How does an antibody grip a surface where oily side chains lie among charged ones? It has to cover the nonpolar patches without stranding a charge away from both water and a partner. That is the problem posed by this site on a nuclear receptor domain-containing protein from a mollusc. All structures and outcomes here are computed from models of the interface, not measured.

Target: MATDIVTAERPVNCKKSDAVCLVCGDRASGKHYGVLSCDGCRGFFKRSIRRNLDYVCKESGACVVDIARRNQCQACRFRKCLDMKMNKDGE

Starting antibody Fv: VH: QVQLVESGPGRVKPSQTLSLTCTVSGDSVSKGFVYNNWIRQPAGKELEWIGRIFSASLTDYNPSLKSRVTISVDRSKNEFSLTLNSVTAADTAVYFCGREEPLESSLYWGQGTLVTVSS VL: AIQMTQSPSTLSASVGDRVTITCRASQDIRSFFAWYQQKPGKAPKLLIYDASKLQSGVPTRFSGSGSGTEFTLTISSLQPDDFASYYCQQTYSAYTFGRGTKVEIK

Computed backbone of the complex, before any changes:
Amino acid sequence: MATDIVTAERPVNCKKSDAVCLVCGDRASGKHYGVLSCDGCRGFFKRSIRRNLDYVCKESGACVVDIARRNQCQACRFRKCLDMKMNKDGE
Amino acid sequence: QVQLVESGPGRVKPSQTLSLTCTVSGDSVSKGFVYNNWIRQPAGKELEWIGRIFSASLTDYNPSLKSRVTISVDRSKNEFSLTLNSVTAADTAVYFCGREEPLESSLYWGQGTLVTVSS
Amino acid sequence: AIQMTQSPSTLSASVGDRVTITCRASQDIRSFFAWYQQKPGKAPKLLIYDASKLQSGVPTRFSGSGSGTEFTLTISSLQPDDFASYYCQQTYSAYTFGRGTKVEIK
């Protein structure tokens, strides 16, 4: 189950309110790689693209990516990073 | 430059399996940041996304086709493939393969191949 | 599935005209949206990605705008090469396309 409907917080009109990581739902520390994200997903994405890692999902490709489970499947987490449009050309 | 070429039969009988292959040249079919897609277009109608495979492992399928579709990668031939089971006349269309490279903001399409489902 | 309602279905125009095509999504898709051009017998060509970003090699007379549920493709001064069909696509989830707009010579 790839990127179905994303339940992320309101992205555009969310001024100084509680910003939410679009990948995992944790508290966002800012916009990283063009996407509101937490420091954990920022670091994960950075390592993934820098090391050119090819992750494999050991389940069915539909692992939940939330605060509690984001470290359980690197493949599903990275796919969600890309589906949320994280990109090295983002600030 | 990356190029995509579809191949497979132009005609398939009803109830049989449609199998198509997309041959990728100019880059690896399965580098870790690639979505390999199949899209089809019936004559005079809108495009319909069939599904995609991320790298070589994670698949996402159009829910309306999911029960009949398999997409896979053959790294040794640098190809990715579509299998669509139990075809009917409604599956007659031009089939395109597509390669998304999100980190490069790149999208490549094959030229398309017509598949006709008929007796 | 997210439905994409594209209008108009057919548009007659002359060279030099400003052409506007719209697409509405059945739910908020932020800017996960693209525009394609397709000529008969050819694969679609990506024009605009992320709602407003111009793909490399696409003429600057093409522009895209919108976010959320409403999106617009504008051709500022129609050229002979622009007579084609245009399709919108949401890239938010299980990709879906609009029914297309055929831009014909008046």
């Amino acid at each position: 189950m790839a990127t179905d409907i994303v339940t992320a917080e309101r992205p555009v009109n969310c001024k100084k309110s509680d910003a939410v990581c679009l990948v995992c739902g944790d508290r966002a520390s800012g916009k990283h790689y063009g996407v509101l994200s937490c420091d954990g997903c920022r670091g994960f994405f950075k390592r993934s693209i820098r090391r050119n890692l090819d992750y494999v999902c050991k389940e069915s490709g539909a692992c939940v990516v939330d605060i509690a489970r984001r470290n359980q499947c690197q493949a599903c987490r990275f796919r969600k990073c890309l589906d949320m449009k994280m990109n090295k050309d983002g600030e | 430059q990356v190029q995509l070429v579809e191949s497979g039969p132009g005609r398939v009988k009803p109830s049989q399996t449609l199998s198509l292959t997309c041959t990728v040249s100019g880059d690896s079919v399965s580098k870790g940041f690639v979505y390999n897609n199949w899209i089809r277009q019936p004559a005079g109608k809108e495009l319909e996304w069939i599904g995609r495979i991320f790298s070589a492992s994670l698949t996402d399928y159009n829910p309306s086709l999911k029960s009949r579709v398999t997409i896979s990668v053959d790294r040794s031939k640098n190809e990715f493939s579509l299998t669509l089971n139990s075809v009917t006349a409604a599956d007659t269309a031009v089939y395109f393969c597509g390669r998304e490279e999100p980190l490069e903001s790149s999208l490549y399409w094959g030229q398309g191949t017509l598949v006709t489902v008929s007796s | 599935a997210i439905q994409m309602t594209q209008s108009p279905s057919t548009l007659s125009a002359s060279v030099g005209d400003r052409v506007t095509i719209t697409c509405r999504a059945s739910q908020d898709i932020r800017s996960f949206f693209a525009w394609y051009q397709q000529k008969p017998g050819k694969a679609p060509k990506l024009l605009i990605y992320d709602a407003s970003k111009l793909q490399s090699g696409v003429p600057t007379r093409f522009s895209g705008s919108g976010s959320g549920t409403e999106f617009t493709l504008t051709i500022s001064s129609l050229q002979p090469d622009d007579f084609a069909s245009y399709y919108c696509q949401q890239t938010y989830s299980a990709y879906t396309f609009g029914r297309g707009t055929k831009v014909e010579i008046k």

Numbering is sequential along each chain. At the start, heavy-chain F33, Y35, F54, L58 and L103 cover a largely helical surface that includes target I49, A75, F78, R79 and L82. Salt bridges reach target D54, R79, D83, K85 and K88. This design is the current lead until a candidate outranks it.

## Candidate 1

What happens with heavy-chain G32D in CDR-H1 and F54Y in CDR-H2?

Result: The candidate ranks far worse. Heavy-chain G32 originally grazes target D54 and F78, while heavy-chain F54 rests against target F78, R79 and L82. The mutant cannot be placed reliably, so repulsion between aspartates or a buried hydroxyl is only a guess.

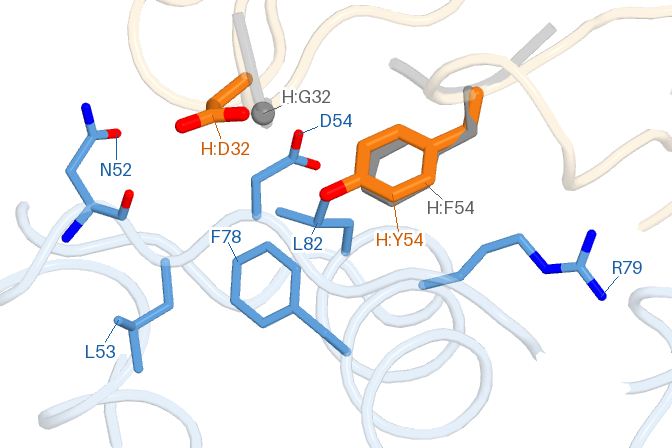
Heavy-chain F54Y and G32D near target D54, F78, R79 and L82, with old side chains gray, new ones orange and target residues blue. Only one of the repeated predictions is pictured each time, with dashes for its possible hydrogen bonds; the text counts only contacts that most of the models share.

## Candidate 2

How do heavy-chain L58M and D60T in CDR-H2 fare with light-chain F32L in CDR-L1?

Result: Predicted binding is essentially unchanged. Methionine keeps target A75, C76 and R79 covered and trades C57 for G61. Threonine gives up the salt bridge to target R79, which suggests that it is dispensable. The light-chain leucine retains target K85 but loses M84.

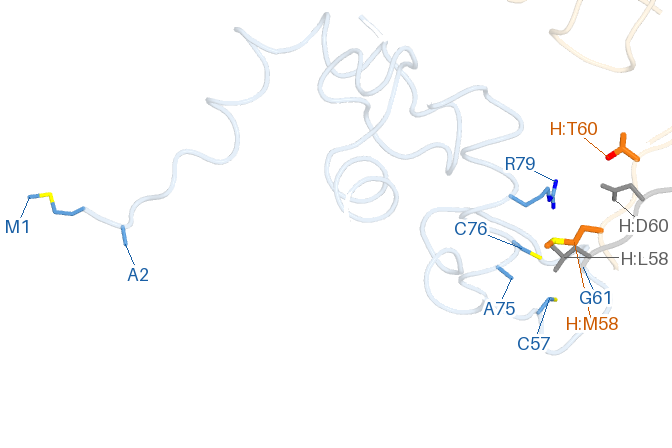
Heavy-chain L58M and D60T beside target C57, G61, A75, C76 and R79.

## Candidate 3

What about heavy-chain R52Y in CDR-H2 with light-chain Q27V in CDR-L1?

Result: The ranking hardly moves. The salt bridge to target D83 disappears and tyrosine only brushes target R79, so this bridge also seems expendable. Light-chain position 27 has no lasting contact either way.

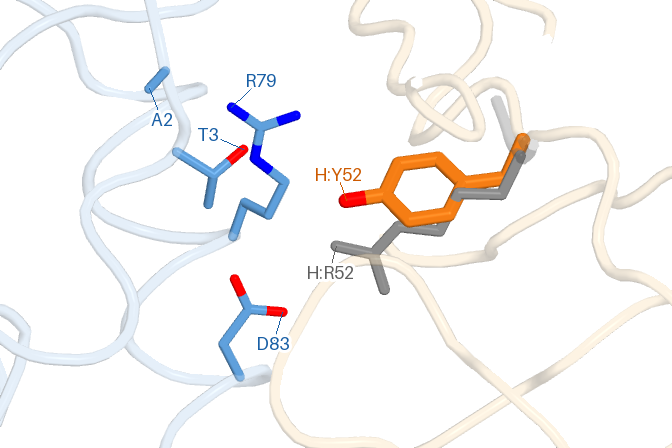
Heavy-chain R52Y with target R79 and D83.

## Candidate 4

Do heavy-chain F54W and light-chain A94Y, in CDR-L3, help or hurt?

Result: The pair is expected to make little difference. Tryptophan stays against target R79, gaining A75 while leaving F78 and L82. Neither residue at light-chain position 94 engages the target steadily.

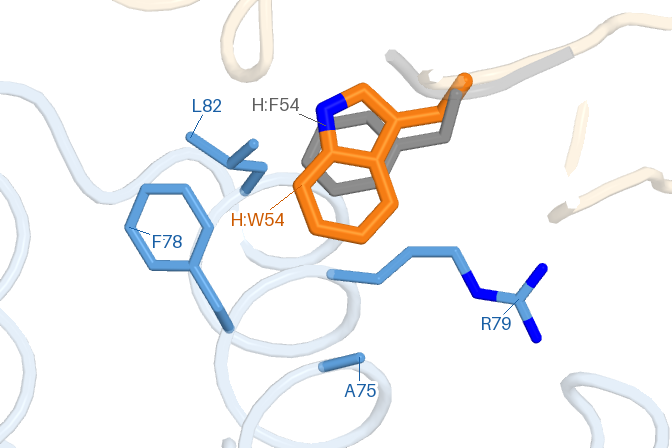
Heavy-chain F54W among target A75, F78, R79 and L82.

## Candidate 5

What follows from light-chain Y92D and S93T, both in CDR-L3?

Result: This candidate ranks about level with the current lead. The aspartate's backbone gains a hydrogen bond to target K85, while threonine, like serine, finds no steady partner. Losses elsewhere, including the hydrogen bond from heavy-chain P102 to target N87, may cancel the gain.

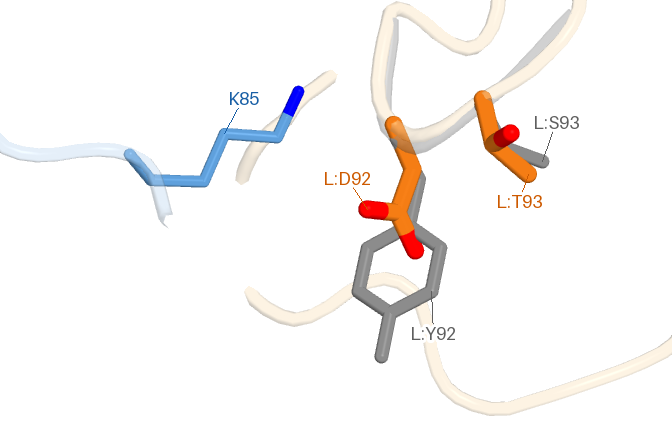
Light-chain Y92D and S93T near target K85, with the old binder overlaid on the new pose.

## Candidate 6

And if light-chain Y92E is paired with heavy-chain S57T in CDR-H2?

Result: Again, predicted binding is about the same. Threonine merely skims the target loop around C57. Glutamate bonds to target K85 through its backbone, as contacts with target N87 and M84 fall away. Neither acid tried here forms a steady salt bridge.

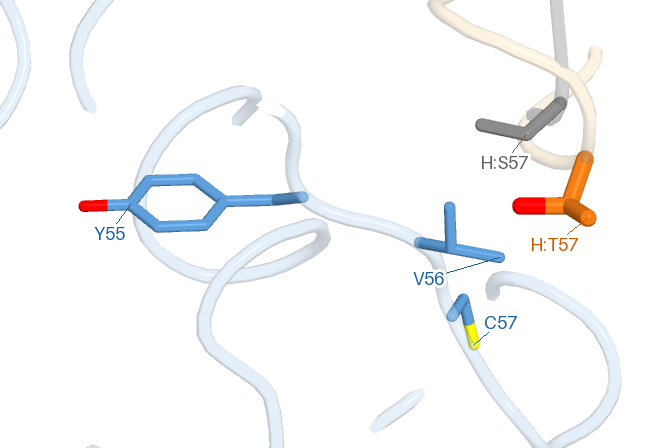
Heavy-chain S57T beside target Y55, V56 and C57.

## Candidate 7

What do heavy-chain Y35Q in CDR-H1 and L103Y in CDR-H3 do?

Result: Predicted binding is sharply reduced. In the current lead, heavy-chain Y35 lies against target R79 and hydrogen-bonds to target D83, while heavy-chain L103 nestles among target F45, I49, L82 and N87. No trustworthy pose emerges for the mutant. Removing one ring or crowding in the other could be responsible.

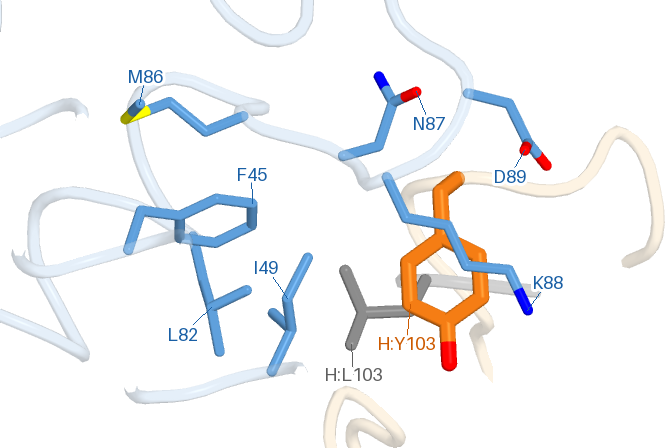
Heavy-chain L103Y among target F45, I49, L82 and N87.

## Candidate 8

How does heavy-chain F33H in CDR-H1 combine with light-chain F32L?

Result: It ranks better, and both mutations enter the current lead. Histidine keeps target F78 but releases I49 and N52, and leucine keeps target K85 but releases M84. Heavy-chain E104 also loses its bridge to target K88. These losses do not explain the improvement, though a smaller, more polar ring may suit the edge of the oily patch.

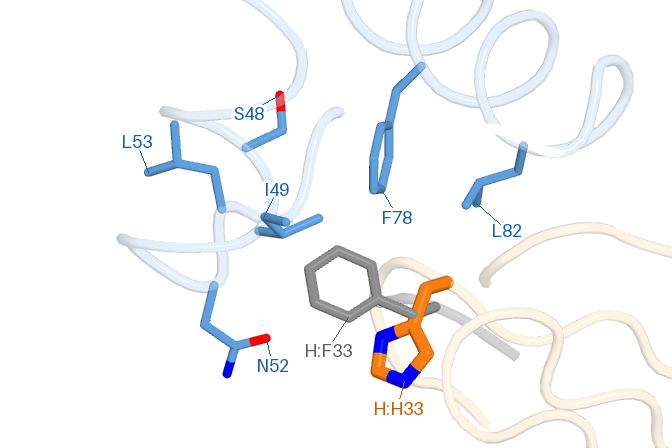
Heavy-chain F33H near target I49, N52 and F78.

## Candidate 9

Where do heavy-chain H33Q and light-chain S93L take the design?

Result: They are expected to hurt. Glutamine retains target F78 and adds a hydrogen bond to target N52, and light-chain position 93 remains unengaged. However, light-chain D50 loses its salt bridge to target K85. That loss, or the missing ring, may outweigh the new bond.

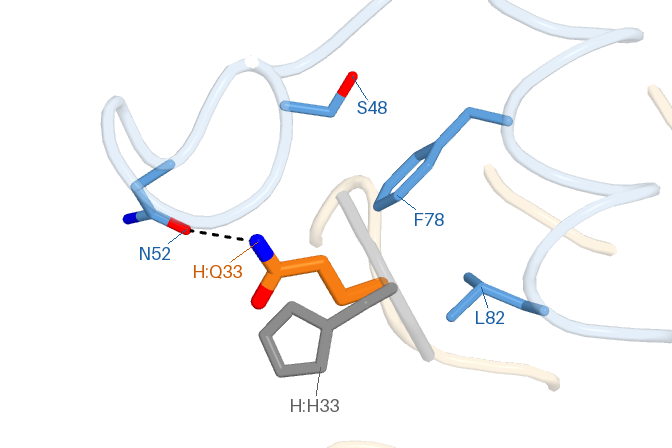
Heavy-chain H33Q with target N52 and F78.

## Candidate 10

What is the effect of heavy-chain L58Y with light-chain D50A in CDR-L2?

Result: The design ranks worse. Leucine fits against target C57, A75, C76 and R79, whereas tyrosine meets only target G61 and R79, and the binder shifts. The ring may be too bulky, but alanine also removes the bridge to target K85, so the causes cannot be separated.

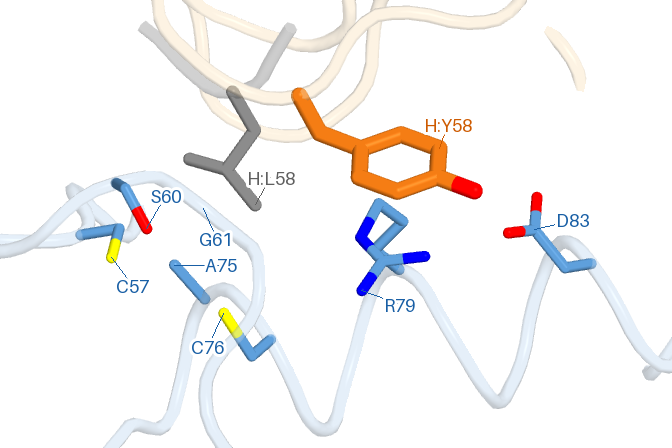
Heavy-chain L58Y beside target C57, G61, A75, C76 and R79.

## Candidate 11

How do heavy-chain F54M and D60W compare with the current lead?

Result: Predicted binding is reduced. Methionine holds target R79 but loses F78 and L82, and tryptophan forfeits the bridge to target R79 with nothing in return. Similar losses are tolerated separately in earlier candidates, so their combination, or the lack of a ring at heavy-chain position 54, may matter.

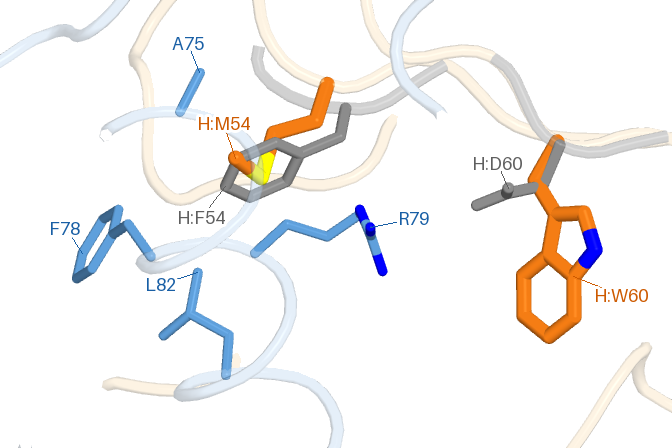
Heavy-chain F54M and D60W near target F78, R79 and L82.

## Candidate 12

What comes of heavy-chain R52L and D60G, plus P102V in CDR-H3?

Result: Together they are expected to hurt badly. The bridges to target D83 and R79 both go, as does the light-chain bridge to target K85. Valine still touches target L82 but lacks proline's backbone hydrogen bond to target N87. Shedding so many polar links at once is probably too costly.

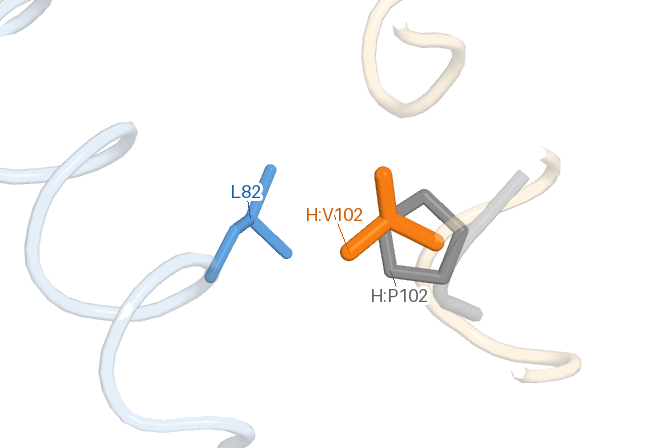
Heavy-chain P102V beside target L82.

## Candidate 13

What if heavy-chain Y35F accompanies light-chain S31F in CDR-L1?

Result: Predicted binding is improved, and both mutations are carried forward. Without its hydroxyl, the heavy-chain ring gives up hydrogen bonds to target D83 and the R79 backbone, and sits against target R79 and L82. The light-chain phenylalanine leans on target K85, where serine had no steady contact. Arginine and lysine have hydrocarbon stems, so either ring may benefit from nonpolar packing.

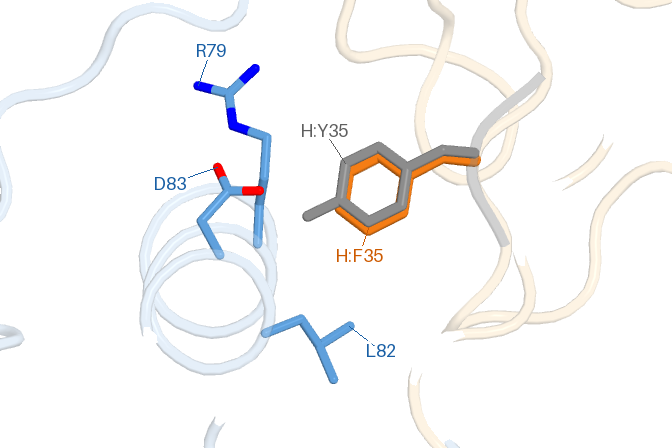
Heavy-chain Y35F with target R79, L82 and D83.

## Candidate 14

How does the current lead respond to heavy-chain G32W and L58G?

Result: The candidate ranks far worse. Tryptophan spreads over target S48, I49, N52, D54 and F78, well beyond glycine's reach, while heavy-chain H33 loses target F78. Removing leucine uncovers target C57, A75, C76 and R79. The resulting gap, crowding by tryptophan, or both could explain the drop.

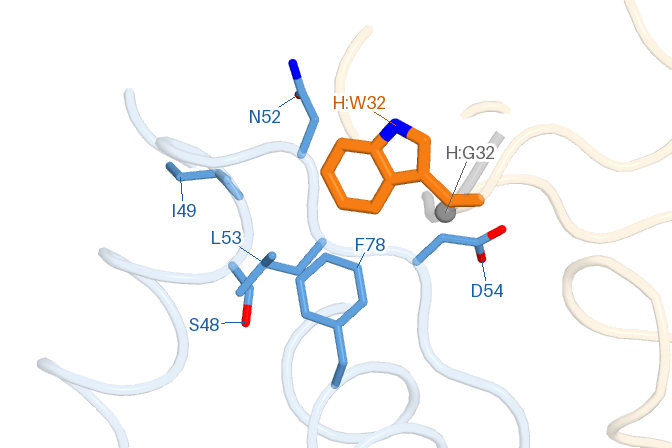
Heavy-chain G32W among target S48, I49, N52, D54 and F78.

## Candidate 15

What happens with heavy-chain G32K and L58M, plus S105N in CDR-H3?

Result: This combination ranks better and becomes the current lead. Lysine lies against target D54 and hydrogen-bonds to the target N52 backbone, and heavy-chain H33 gains a bond to the target L53 backbone. Methionine preserves most of leucine's packing, while asparagine only grazes target N87 and D89. The salt bridges from heavy-chain D60 and R75 are lost. A positive charge near target D54 plausibly helps, but no candidate isolates it.

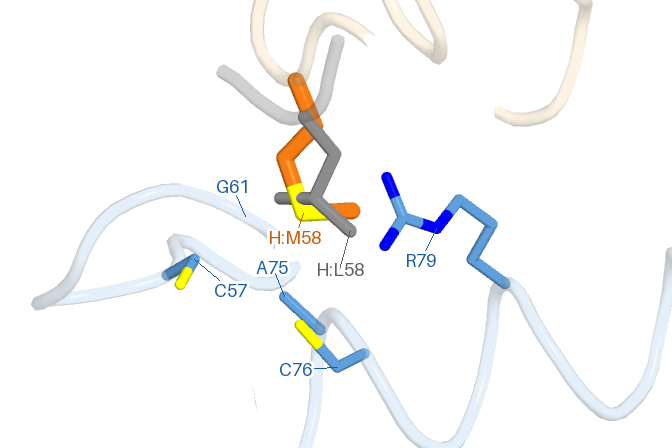
Heavy-chain L58M beside target C57, G61, A75, C76 and R79.

## What the target wants

Candidate 15 is the best design overall, ranking far better than the start, with a confidently predicted interface. It carries heavy-chain G32K, F33H, Y35F, L58M and S105N, and light-chain S31F and F32L.

Final design: VH: QVQLVESGPGRVKPSQTLSLTCTVSGDSVSKKHVFNNWIRQPAGKELEWIGRIFSASMTDYNPSLKSRVTISVDRSKNEFSLTLNSVTAADTAVYFCGREEPLENSLYWGQGTLVTVSS VL: AIQMTQSPSTLSASVGDRVTITCRASQDIRFLFAWYQQKPGKAPKLLIYDASKLQSGVPTRFSGSGSGTEFTLTISSLQPDDFASYYCQQTYSAYTFGRGTKVEIK

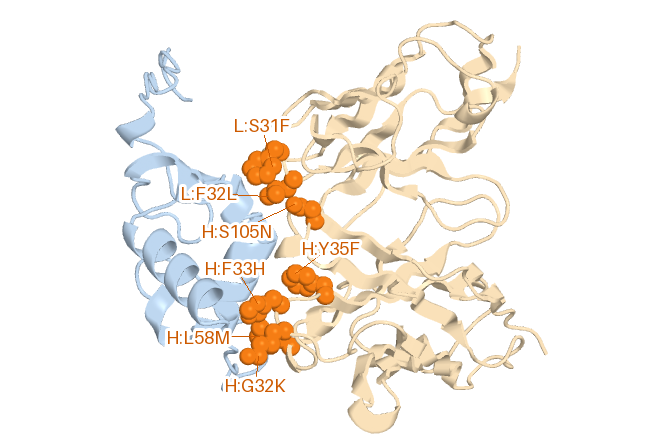
The final complex, with the target pale blue, the binder pale orange and side chains that differ from the start as orange spheres.

Because mutations come in groups, the preferences at single positions are inferences. The predictions favor nonpolar rings at heavy-chain positions 35 and 54 over target F78, R79 and L82, and leucine or methionine at heavy-chain position 58 beside target C57 and A75. Heavy-chain P102 and L103 cover target L82 and offer backbone hydrogen bonds to target N87. Along the target loop from N52 to D54, the favored pair is heavy-chain K32 and H33. Target K85 is best met by light-chain F31 and L32 for packing and light-chain D50 for charge.

The predictions argue against glycine or a bulky ring at heavy-chain position 58, removing the rings at heavy-chain positions 33, 35 and 54, and breaking the bridge to target K85. Other salt bridges appear individually negotiable, and extra contacts alone do not ensure better predicted binding.